# Replacements in a minibinder against a STAS domain protein

One glutamate sits on a strand, in a site otherwise built from helices and loops and rich in acidic and aromatic side chains. The site belongs to the target, a STAS domain-containing protein from Planctomycetia.

Target sequence: MSRIVVYLEQQAQRADVVFRLHKVTQKSLEELRTSLATNAPVIELDLFNSDYDFNAGLLRKVMATLGELSIDSRIYELPEGETIDTCTFLDKCQISTEVLANILNEADAEFDRQQGE

The binder has 64 residues and meets the target with two helices and the loop between them.

Starting binder: MNRPLTKKQKIAKRNFEMDLYAVQRMVRILETEPMSGKEYRDFFATALRNKQRATDRFLAVLAQ

Modelled complex:
């Protein structure tokens, strides 16, 4: 159960960033403003569950949006049972946007193999 | 099992395989990143626990 946590830099507290993330995530403008102001994650989800298709689509859209806006993100892939506050190896759990895309592509490929088997 | 997997079982199998790949990513980190002895033990114990939990979840779905 990979838990994905996405933070943005505080300089991302801009109306255009908040509006674009509102459109993509369907989180309220107030929730997003608060998350950015308090350095709370803009995304926090369990990736591999019954909602994988929704989760993967959301992550791809958010990452594409951040790329278009040239906004840096900090992304963690946490193992089950770990939180940002408790993990003693948190720096080892940080991943790039490329690594996240590879994880999503691998999951889609695995499902496709199951359909052909 | 001779029957095709249900949709719920196919999702659980995909999730199980991806949980195993996540454990493999952790093992690669153990092999390539500097760690203290305590950090190594904590990280390795977490990987083993995650593998066991993923297995238990999958078997629970198959038993339904």
């Amino acid at each position: 159960m990979s838990r994905i946590v996405v933070y943005l830099e505080q300089q991302a507290q801009r109306a255009d960033v908040v509006f674009r993330l509102h459109k993509v995530t369907q989180k309220s403008l107030e929730e997003l403003r608060t998350s950015l102001a308090t350095n709370a994650p803009v995304i926090e989800l369990d990736l591999f569950n019954s909602d994988y298709d929704f989760n993967a689509g959301l992550l791809r859209k958010v990452m594409a949006t951040l790329g278009e806006l040239s906004i840096d993100s900090r992304i963690y892939e946490l193992p089950e049972g770990e939180t940002i506050d408790t993990c003693t190896f948190l720096d080892k759990c940080q991943i790039s946007t490329e690594v996240l895309a590879n994880i999503l592509n691998e999951a889609d490929a695995e499902f496709d193999r199951q359909q052909g088997e | 099992m001779n029957r095709p997997l249900t949709k719920k079982q196919k999702i659980a199998k995909r999730n199980f395989e991806m949980d195993l790949y996540a454990v493999q990513r952790m093992v690669r980190i153990l092999e390539t990143e500097p760690m203290s002895g305590k950090e190594y033990r904590d990280f390795f114990a977490t990987a083993l626990r995650n593998k066991q939990r993923a297995t238990d979840r999958f078997l629970a779905v198959l038993a339904q």

Every structure here, and every gain, loss or lack of change, is a computed estimate rather than a measurement. Each candidate is made from and compared with the parent, meaning the best design so far. Replacements are always in the binder.

1. In helix 1, Y21 rests against target E106, and in helix 2, R53 rests against target E80. What does Y21K+R53L do? Predicted binding is greatly improved, and this candidate becomes the parent. K21 only grazes E106, while L53 keeps the contact with E80. Binder E39 gains contact with target F89 and a salt bridge to target K92, which loses its hydrogen bond to the backbone of binder P34. The local contacts do not explain so large a gain, and neither replacement can be credited alone.

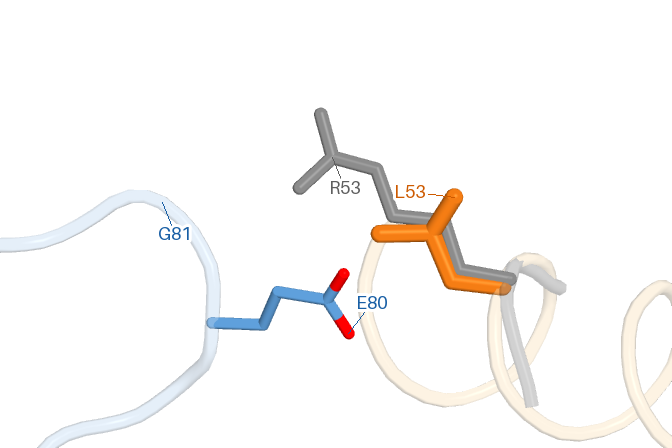
R53L beside target E80 and G81, with the old side chain gray, the new one orange and target residues blue. The close-ups each come from a single predicted structure, whose polar contacts are dashed; a bond that most other predictions lack is treated as absent in the text.

2. R25, in helix 1, forms a salt bridge with target E77 and leans on target I103. How does R25Q fare? It is predicted to bind much more weakly. Glutamine makes no lasting contact with the target, and a few contacts elsewhere go too. Shorter and uncharged, it probably cannot replace the pairing with E77, the strand glutamate.

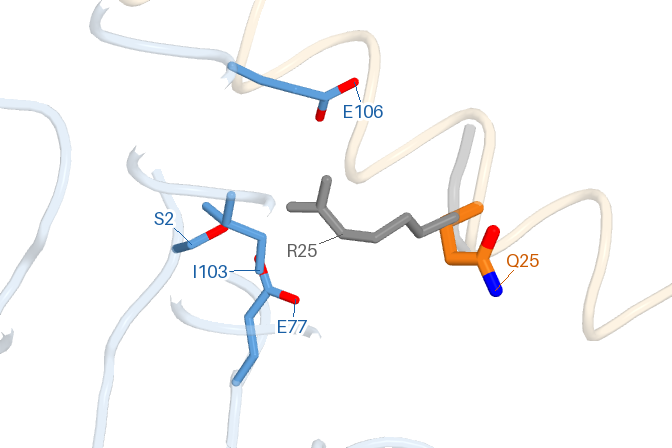
R25Q with target E77, I103 and E106.

3. In helix 1, N15 touches target F48 and N49 and hydrogen-bonds to the N49 backbone, while R25 pairs with target E77. What follows from N15F+R25K? The calculation strongly disfavors it. The binder cannot be placed reliably, so there are no contacts to show which replacement is responsible.

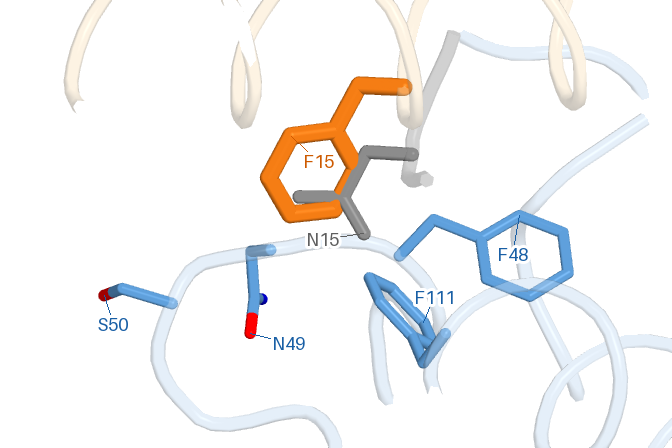
N15F with target F48, N49 and F111.

4. E17, in helix 1, lies against the like-charged target E110, and F43, in helix 2, meets target F89. What is the effect of E17D+F43W? Predicted binding is about unchanged, and the parent stays. W43 reaches target P79, C87 and C93 as well as F89, while D17 still holds a negative charge near E110. A wider footprint need not bring a net benefit.

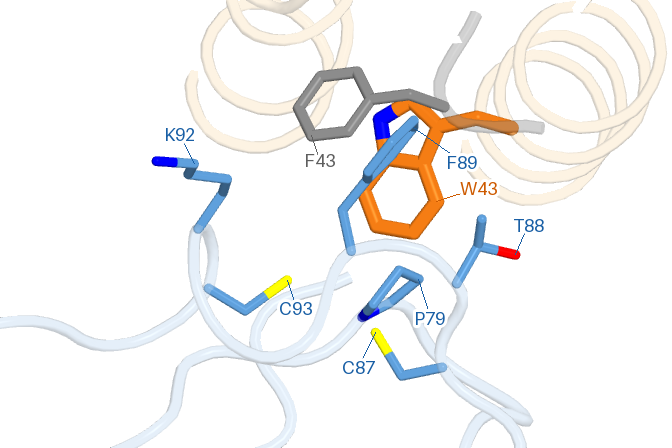
F43W among target P79, C87, F89 and C93.

5. K13, in helix 1, touches target Q114 and pairs with target E117, and loop residue E33 touches target K92. Where does K13F+E33D land? It comes out roughly level with the parent and is not kept. F13 gives up the salt bridge and only brushes Q114. D33 forms a salt bridge with K92 as binder E39 loses its own, so gains and losses may cancel.

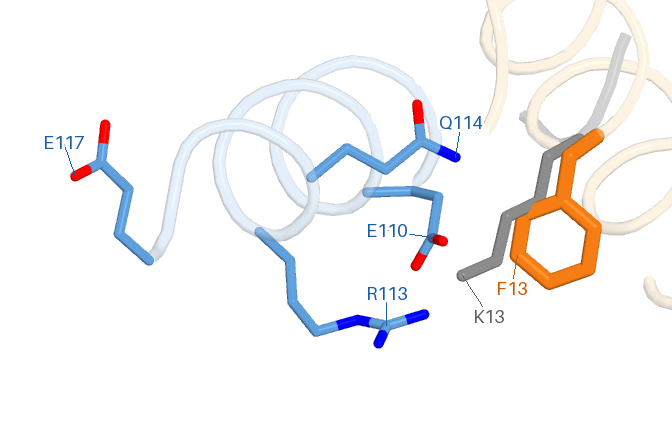
K13F near target Q114 and E117.

6. N50, in helix 2, contacts target M1, P79 and E80 and hydrogen-bonds to the E80 backbone. What happens with N50R? Predicted affinity falls. Arginine keeps P79 and finds a hydrogen bond to target S2, but leaves M1 and E80. The short amide probably fits the backbone there in a way that a long cation cannot, even beside an acidic residue.

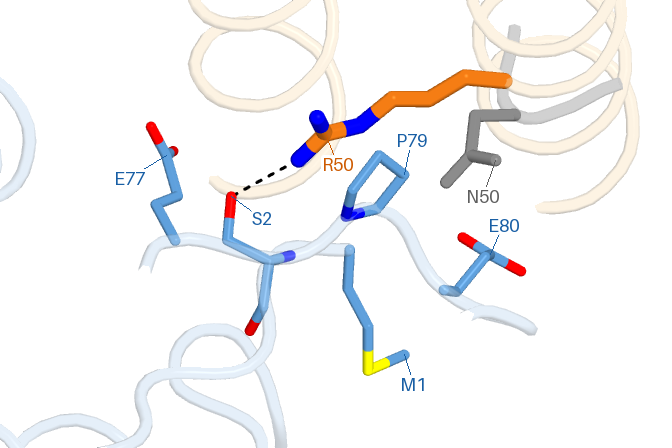
N50R with target M1, S2, P79 and E80.

7. In helix 1, R14 lies against target Y52, E110 and F111, and A22 touches target M1. How does R14E+A22W compare? Predicted binding is sharply reduced, and no dependable arrangement of the complex emerges. An acid beside E110 and a bulky ring in place of alanine are both plausible causes, but they cannot be separated.

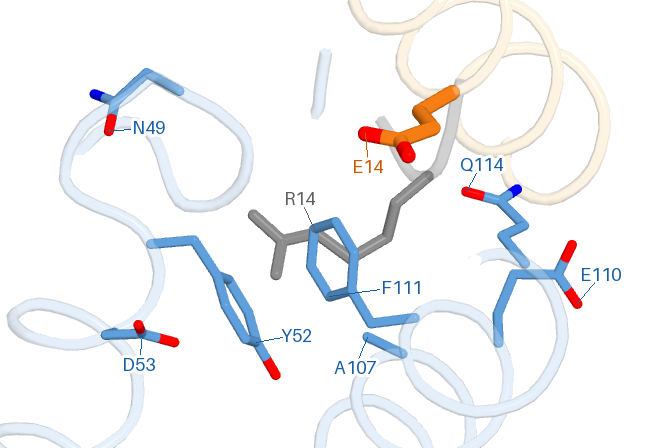
R14E with target Y52, E110 and F111.

8. Binder E17 still sits against target E110, acid beside acid. What does E17L bring? It is predicted to bind more tightly and becomes the parent. Leucine keeps the contact with E110, and binder I11 now meets target F111, although several contacts with target M1 go. The likely benefit is packing without charge repulsion, which the aspartate of candidate 4 could not offer.

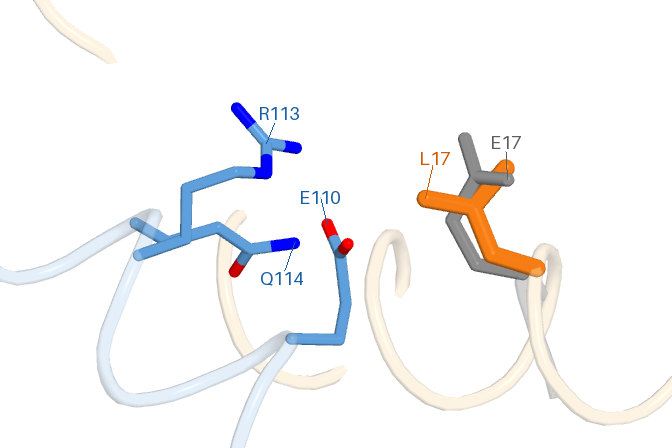
E17L beside target E110, R113 and Q114.

9. Binder R14 now contacts target Y52, A107, E110 and F111, while K21 just reaches target E106. What comes of R14N+K21E? Predicted affinity falls steeply. N14 keeps F111 and hydrogen-bonds to target Q114 but loses the other contacts, and E21 puts a negative charge near E106. Lost packing and new repulsion may both contribute.

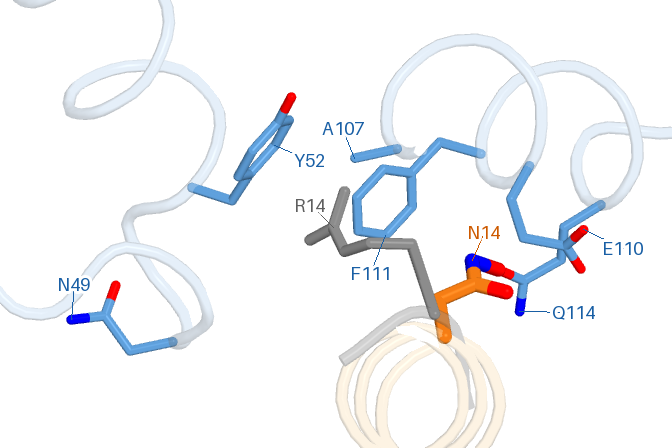
R14N with target Y52, E110, F111 and Q114.

10. I29, in helix 1, rests on target K92, and binder N50 touches target P79 and bonds to the backbone of target E80. How does I29E+N50I do? It is heavily disfavored by the calculation. E29 hardly reaches K92 despite their opposite charges, and I50 keeps its packing without the hydrogen bond. Candidate 6 lost that bond too, which suggests it matters, though I29E may share the blame here.

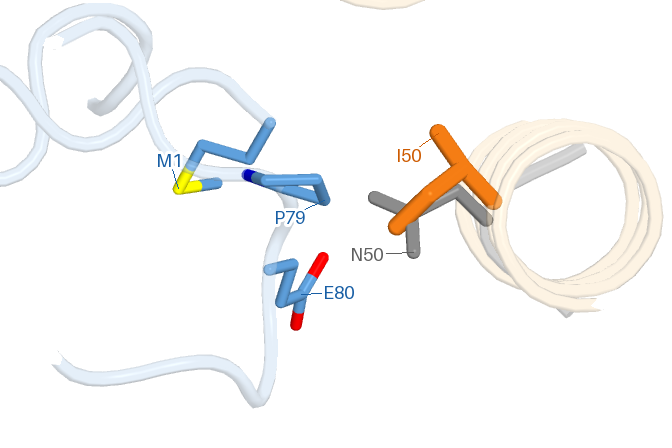
N50I with target M1, P79 and E80.

11. Binder I29 touches target K92, and binder F43 touches target F89. What is the result of I29V+F43M? Predicted affinity rises, and both replacements are carried forward. V29 keeps K92, M43 spans F89 and K92, and binder M26 also reaches F89. A smaller branched residue and a flexible one may settle better around this patch, but their shares are unknown.

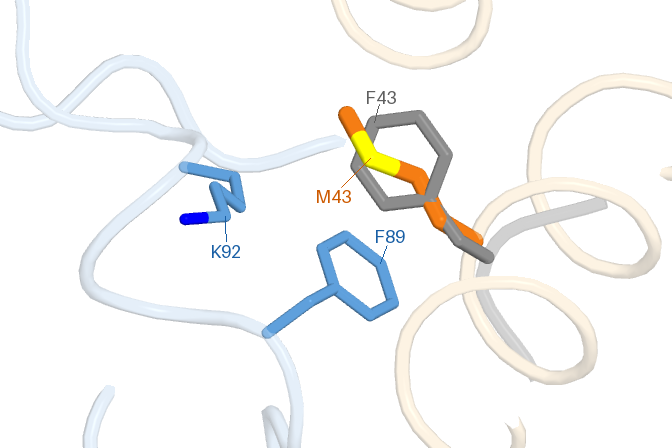
F43M beside target F89 and K92.

12. Binder L17 lies on target E110, and R25 engages target E77 and I103. What does L17F+R25K change? Predicted binding is essentially unchanged, so the parent stands. F17 still lies on E110, and K25 retains the salt bridge while letting go of I103. Each seems to preserve the chemistry that counts, a nonpolar surface at 17 and a positive charge at 25.

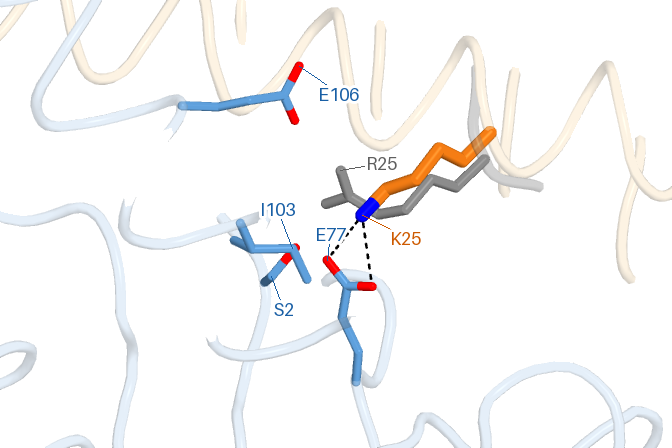
R25K with target S2, E77, I103 and E106.

13. M18, in helix 1, nestles among target F48, E106, A107 and E110. How does M18Y turn out? It is predicted to bind far more weakly. Tyrosine keeps all those neighbors and adds hydrogen bonds to the backbone of E106 and A107, so the contacts do not explain the loss. Perhaps a rigid ring with a polar tip fits this space less comfortably than methionine.

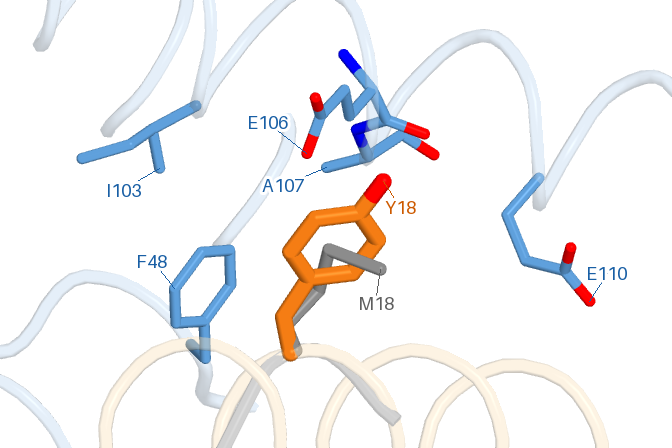
M18Y among target F48, E106, A107 and E110.

14. With binder M18 in that same niche and R25 paired with target E77, what does M18K+R25K do? Predicted binding is greatly reduced, and the binder finds no reliable placement. Since K25 is tolerated in candidate 12, suspicion falls on K18, which would bring a charge against target F48 and A107.

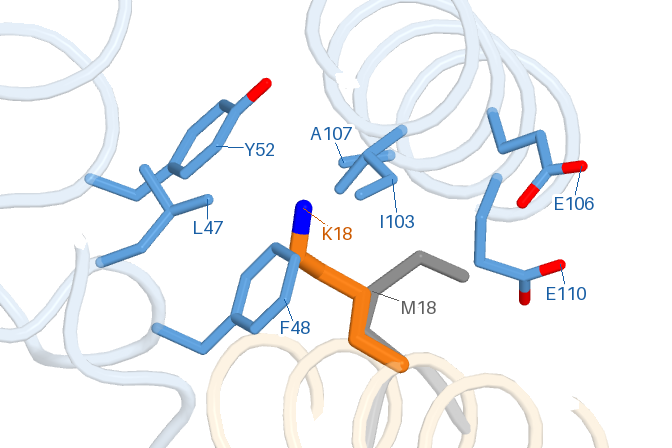
M18K laid onto the parent's pose, with target F48, E106, A107 and E110.

15. Binder R14 touches target Y52 and E110, and R25 meets target E77 and I103. What about R14E+R25E? The calculation strongly disfavors the pair and yields no trustworthy complex. Both replacements would set an acid opposite a target glutamate, making repulsion a likely cause.

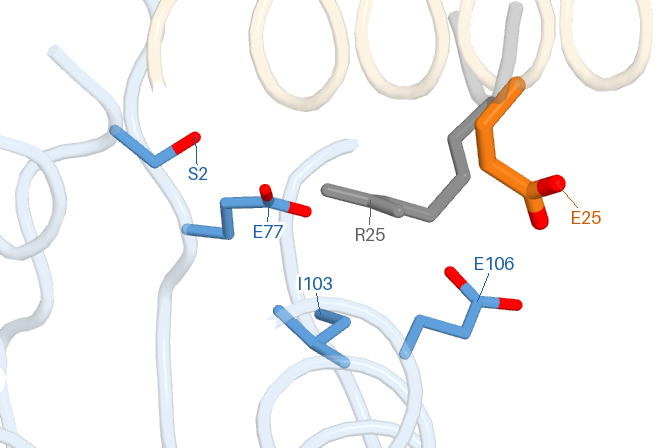
R25E laid onto the parent's pose, with target E77, I103 and E106.

16. Binder R25 both pairs with target E77 and leans on target I103. How does R25K fare alone? Predicted affinity holds about steady, and the parent is retained. Lysine keeps the salt bridge without touching I103, so charge appears to be the main requirement. This points to M18K as the trouble in candidate 14. It also implicates N15F in candidate 3, less firmly because that parent differs.

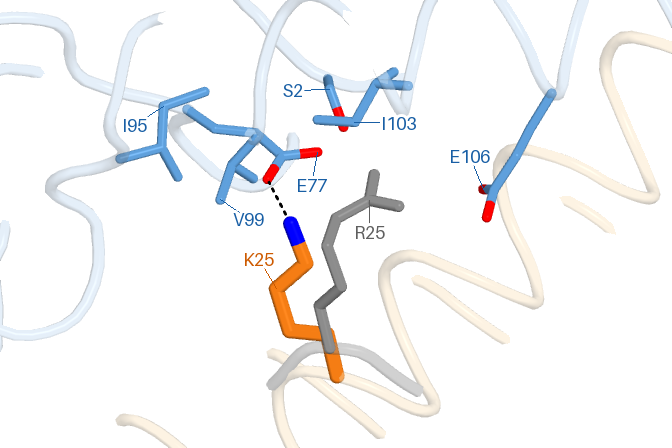
R25K with target E77, I95, V99 and I103.

17. Binder A22 only skims target S2 and E77. What follows from A22M? Predicted binding is little changed, and the replacement is not kept. Methionine lies against S2, E77 and target P79, so there seems to be room here but little reward for filling it.

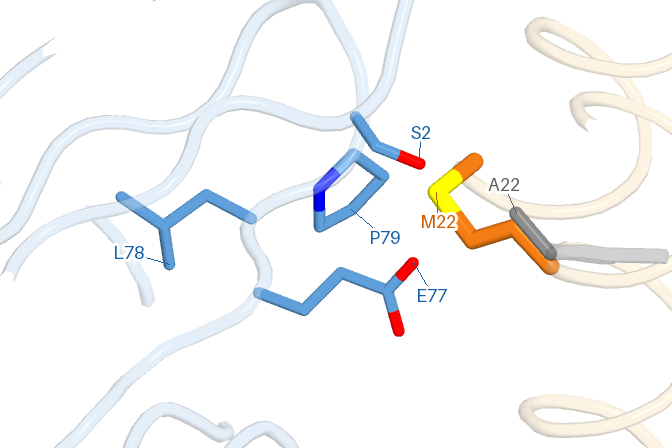
A22M with target S2, E77 and P79.

18. D42, in helix 2, hydrogen-bonds to target T88 and touches target F89. What is the effect of D42E? It is neither favored nor disfavored to any clear degree, and the parent stays. Glutamate keeps both interactions and adds packing against T88, suggesting that either length of acid serves.

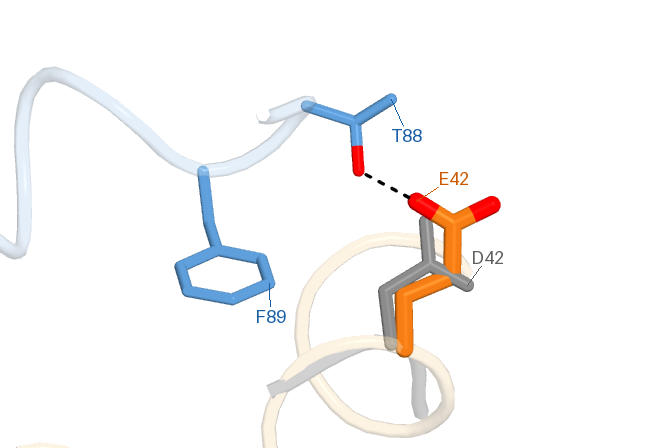
D42E beside target T88 and F89.

19. Binder R14 rests on target Y52 and E110, and M43 spans target F89 and K92. Where does R14F+M43D land? Predicted affinity falls a long way. F14 adds contacts with target F48, A107 and F111, while D43 keeps F89 but loses K92. Removing a positive charge near E110 or placing an acid against the F89 ring could each outweigh the extra packing.

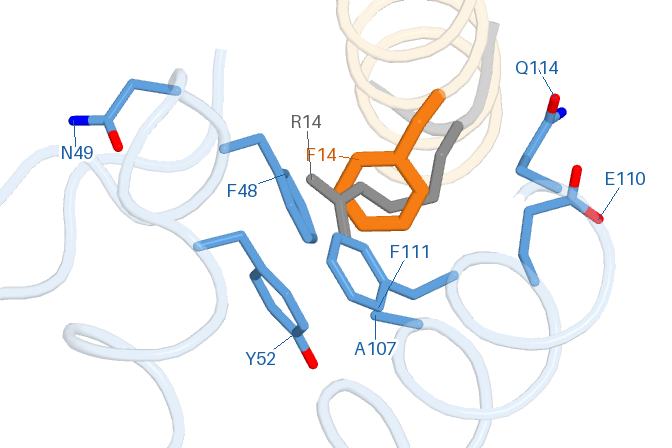
R14F among target F48, Y52, A107, E110 and F111.

The best design overall is candidate 11, which carries E17L+Y21K+I29V+F43M+R53L. It is predicted to bind much more tightly than the starting binder, and its interface is modelled with confidence.

Final binder: MNRPLTKKQKIAKRNFLMDLKAVQRMVRVLETEPMSGKEYRDMFATALRNKQLATDRFLAVLAQ

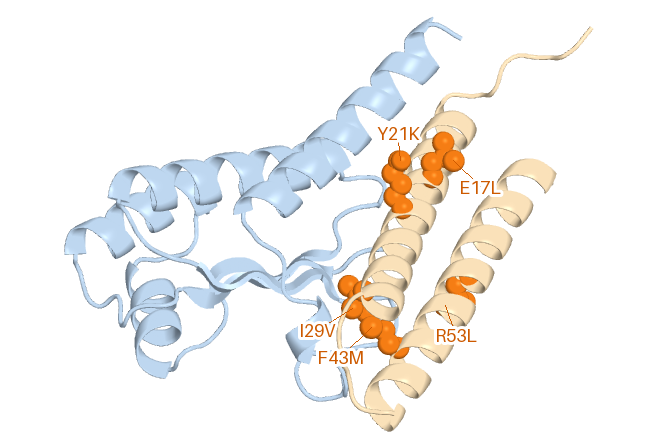
The whole final complex, with the target pale blue, the binder pale orange and the side chains that differ from the start as orange spheres.

Along binder helix 1, the predictions favor a positive charge at 25, either arginine or lysine, to pair with target E77. They favor methionine over tyrosine or lysine at 18, against target F48 and A107, and a nonpolar residue over an acid at 17, beside target E110. Binder R14 and N15 look worth keeping, since every candidate that replaces them is strongly disfavored, although neither is changed alone.

Along helix 2, they favor asparagine at 50, which hydrogen-bonds to the backbone of target E80. Methionine at 43 with valine at 29 suits the patch around target F89 and K92, and leucine at 53 with lysine at 21 gives the largest predicted gain. Each of these is supported only as a pair. Binder positions 22 and 42 accept methionine and glutamate, respectively, without benefit.

The predictions argue against new acids facing the target's glutamates, against losing the charge at 25, and against giving up the backbone hydrogen bond at 50. Added bulk often makes more contacts here without improving predicted binding, so the calculation appears to favor matched charge and a comfortable fit over size.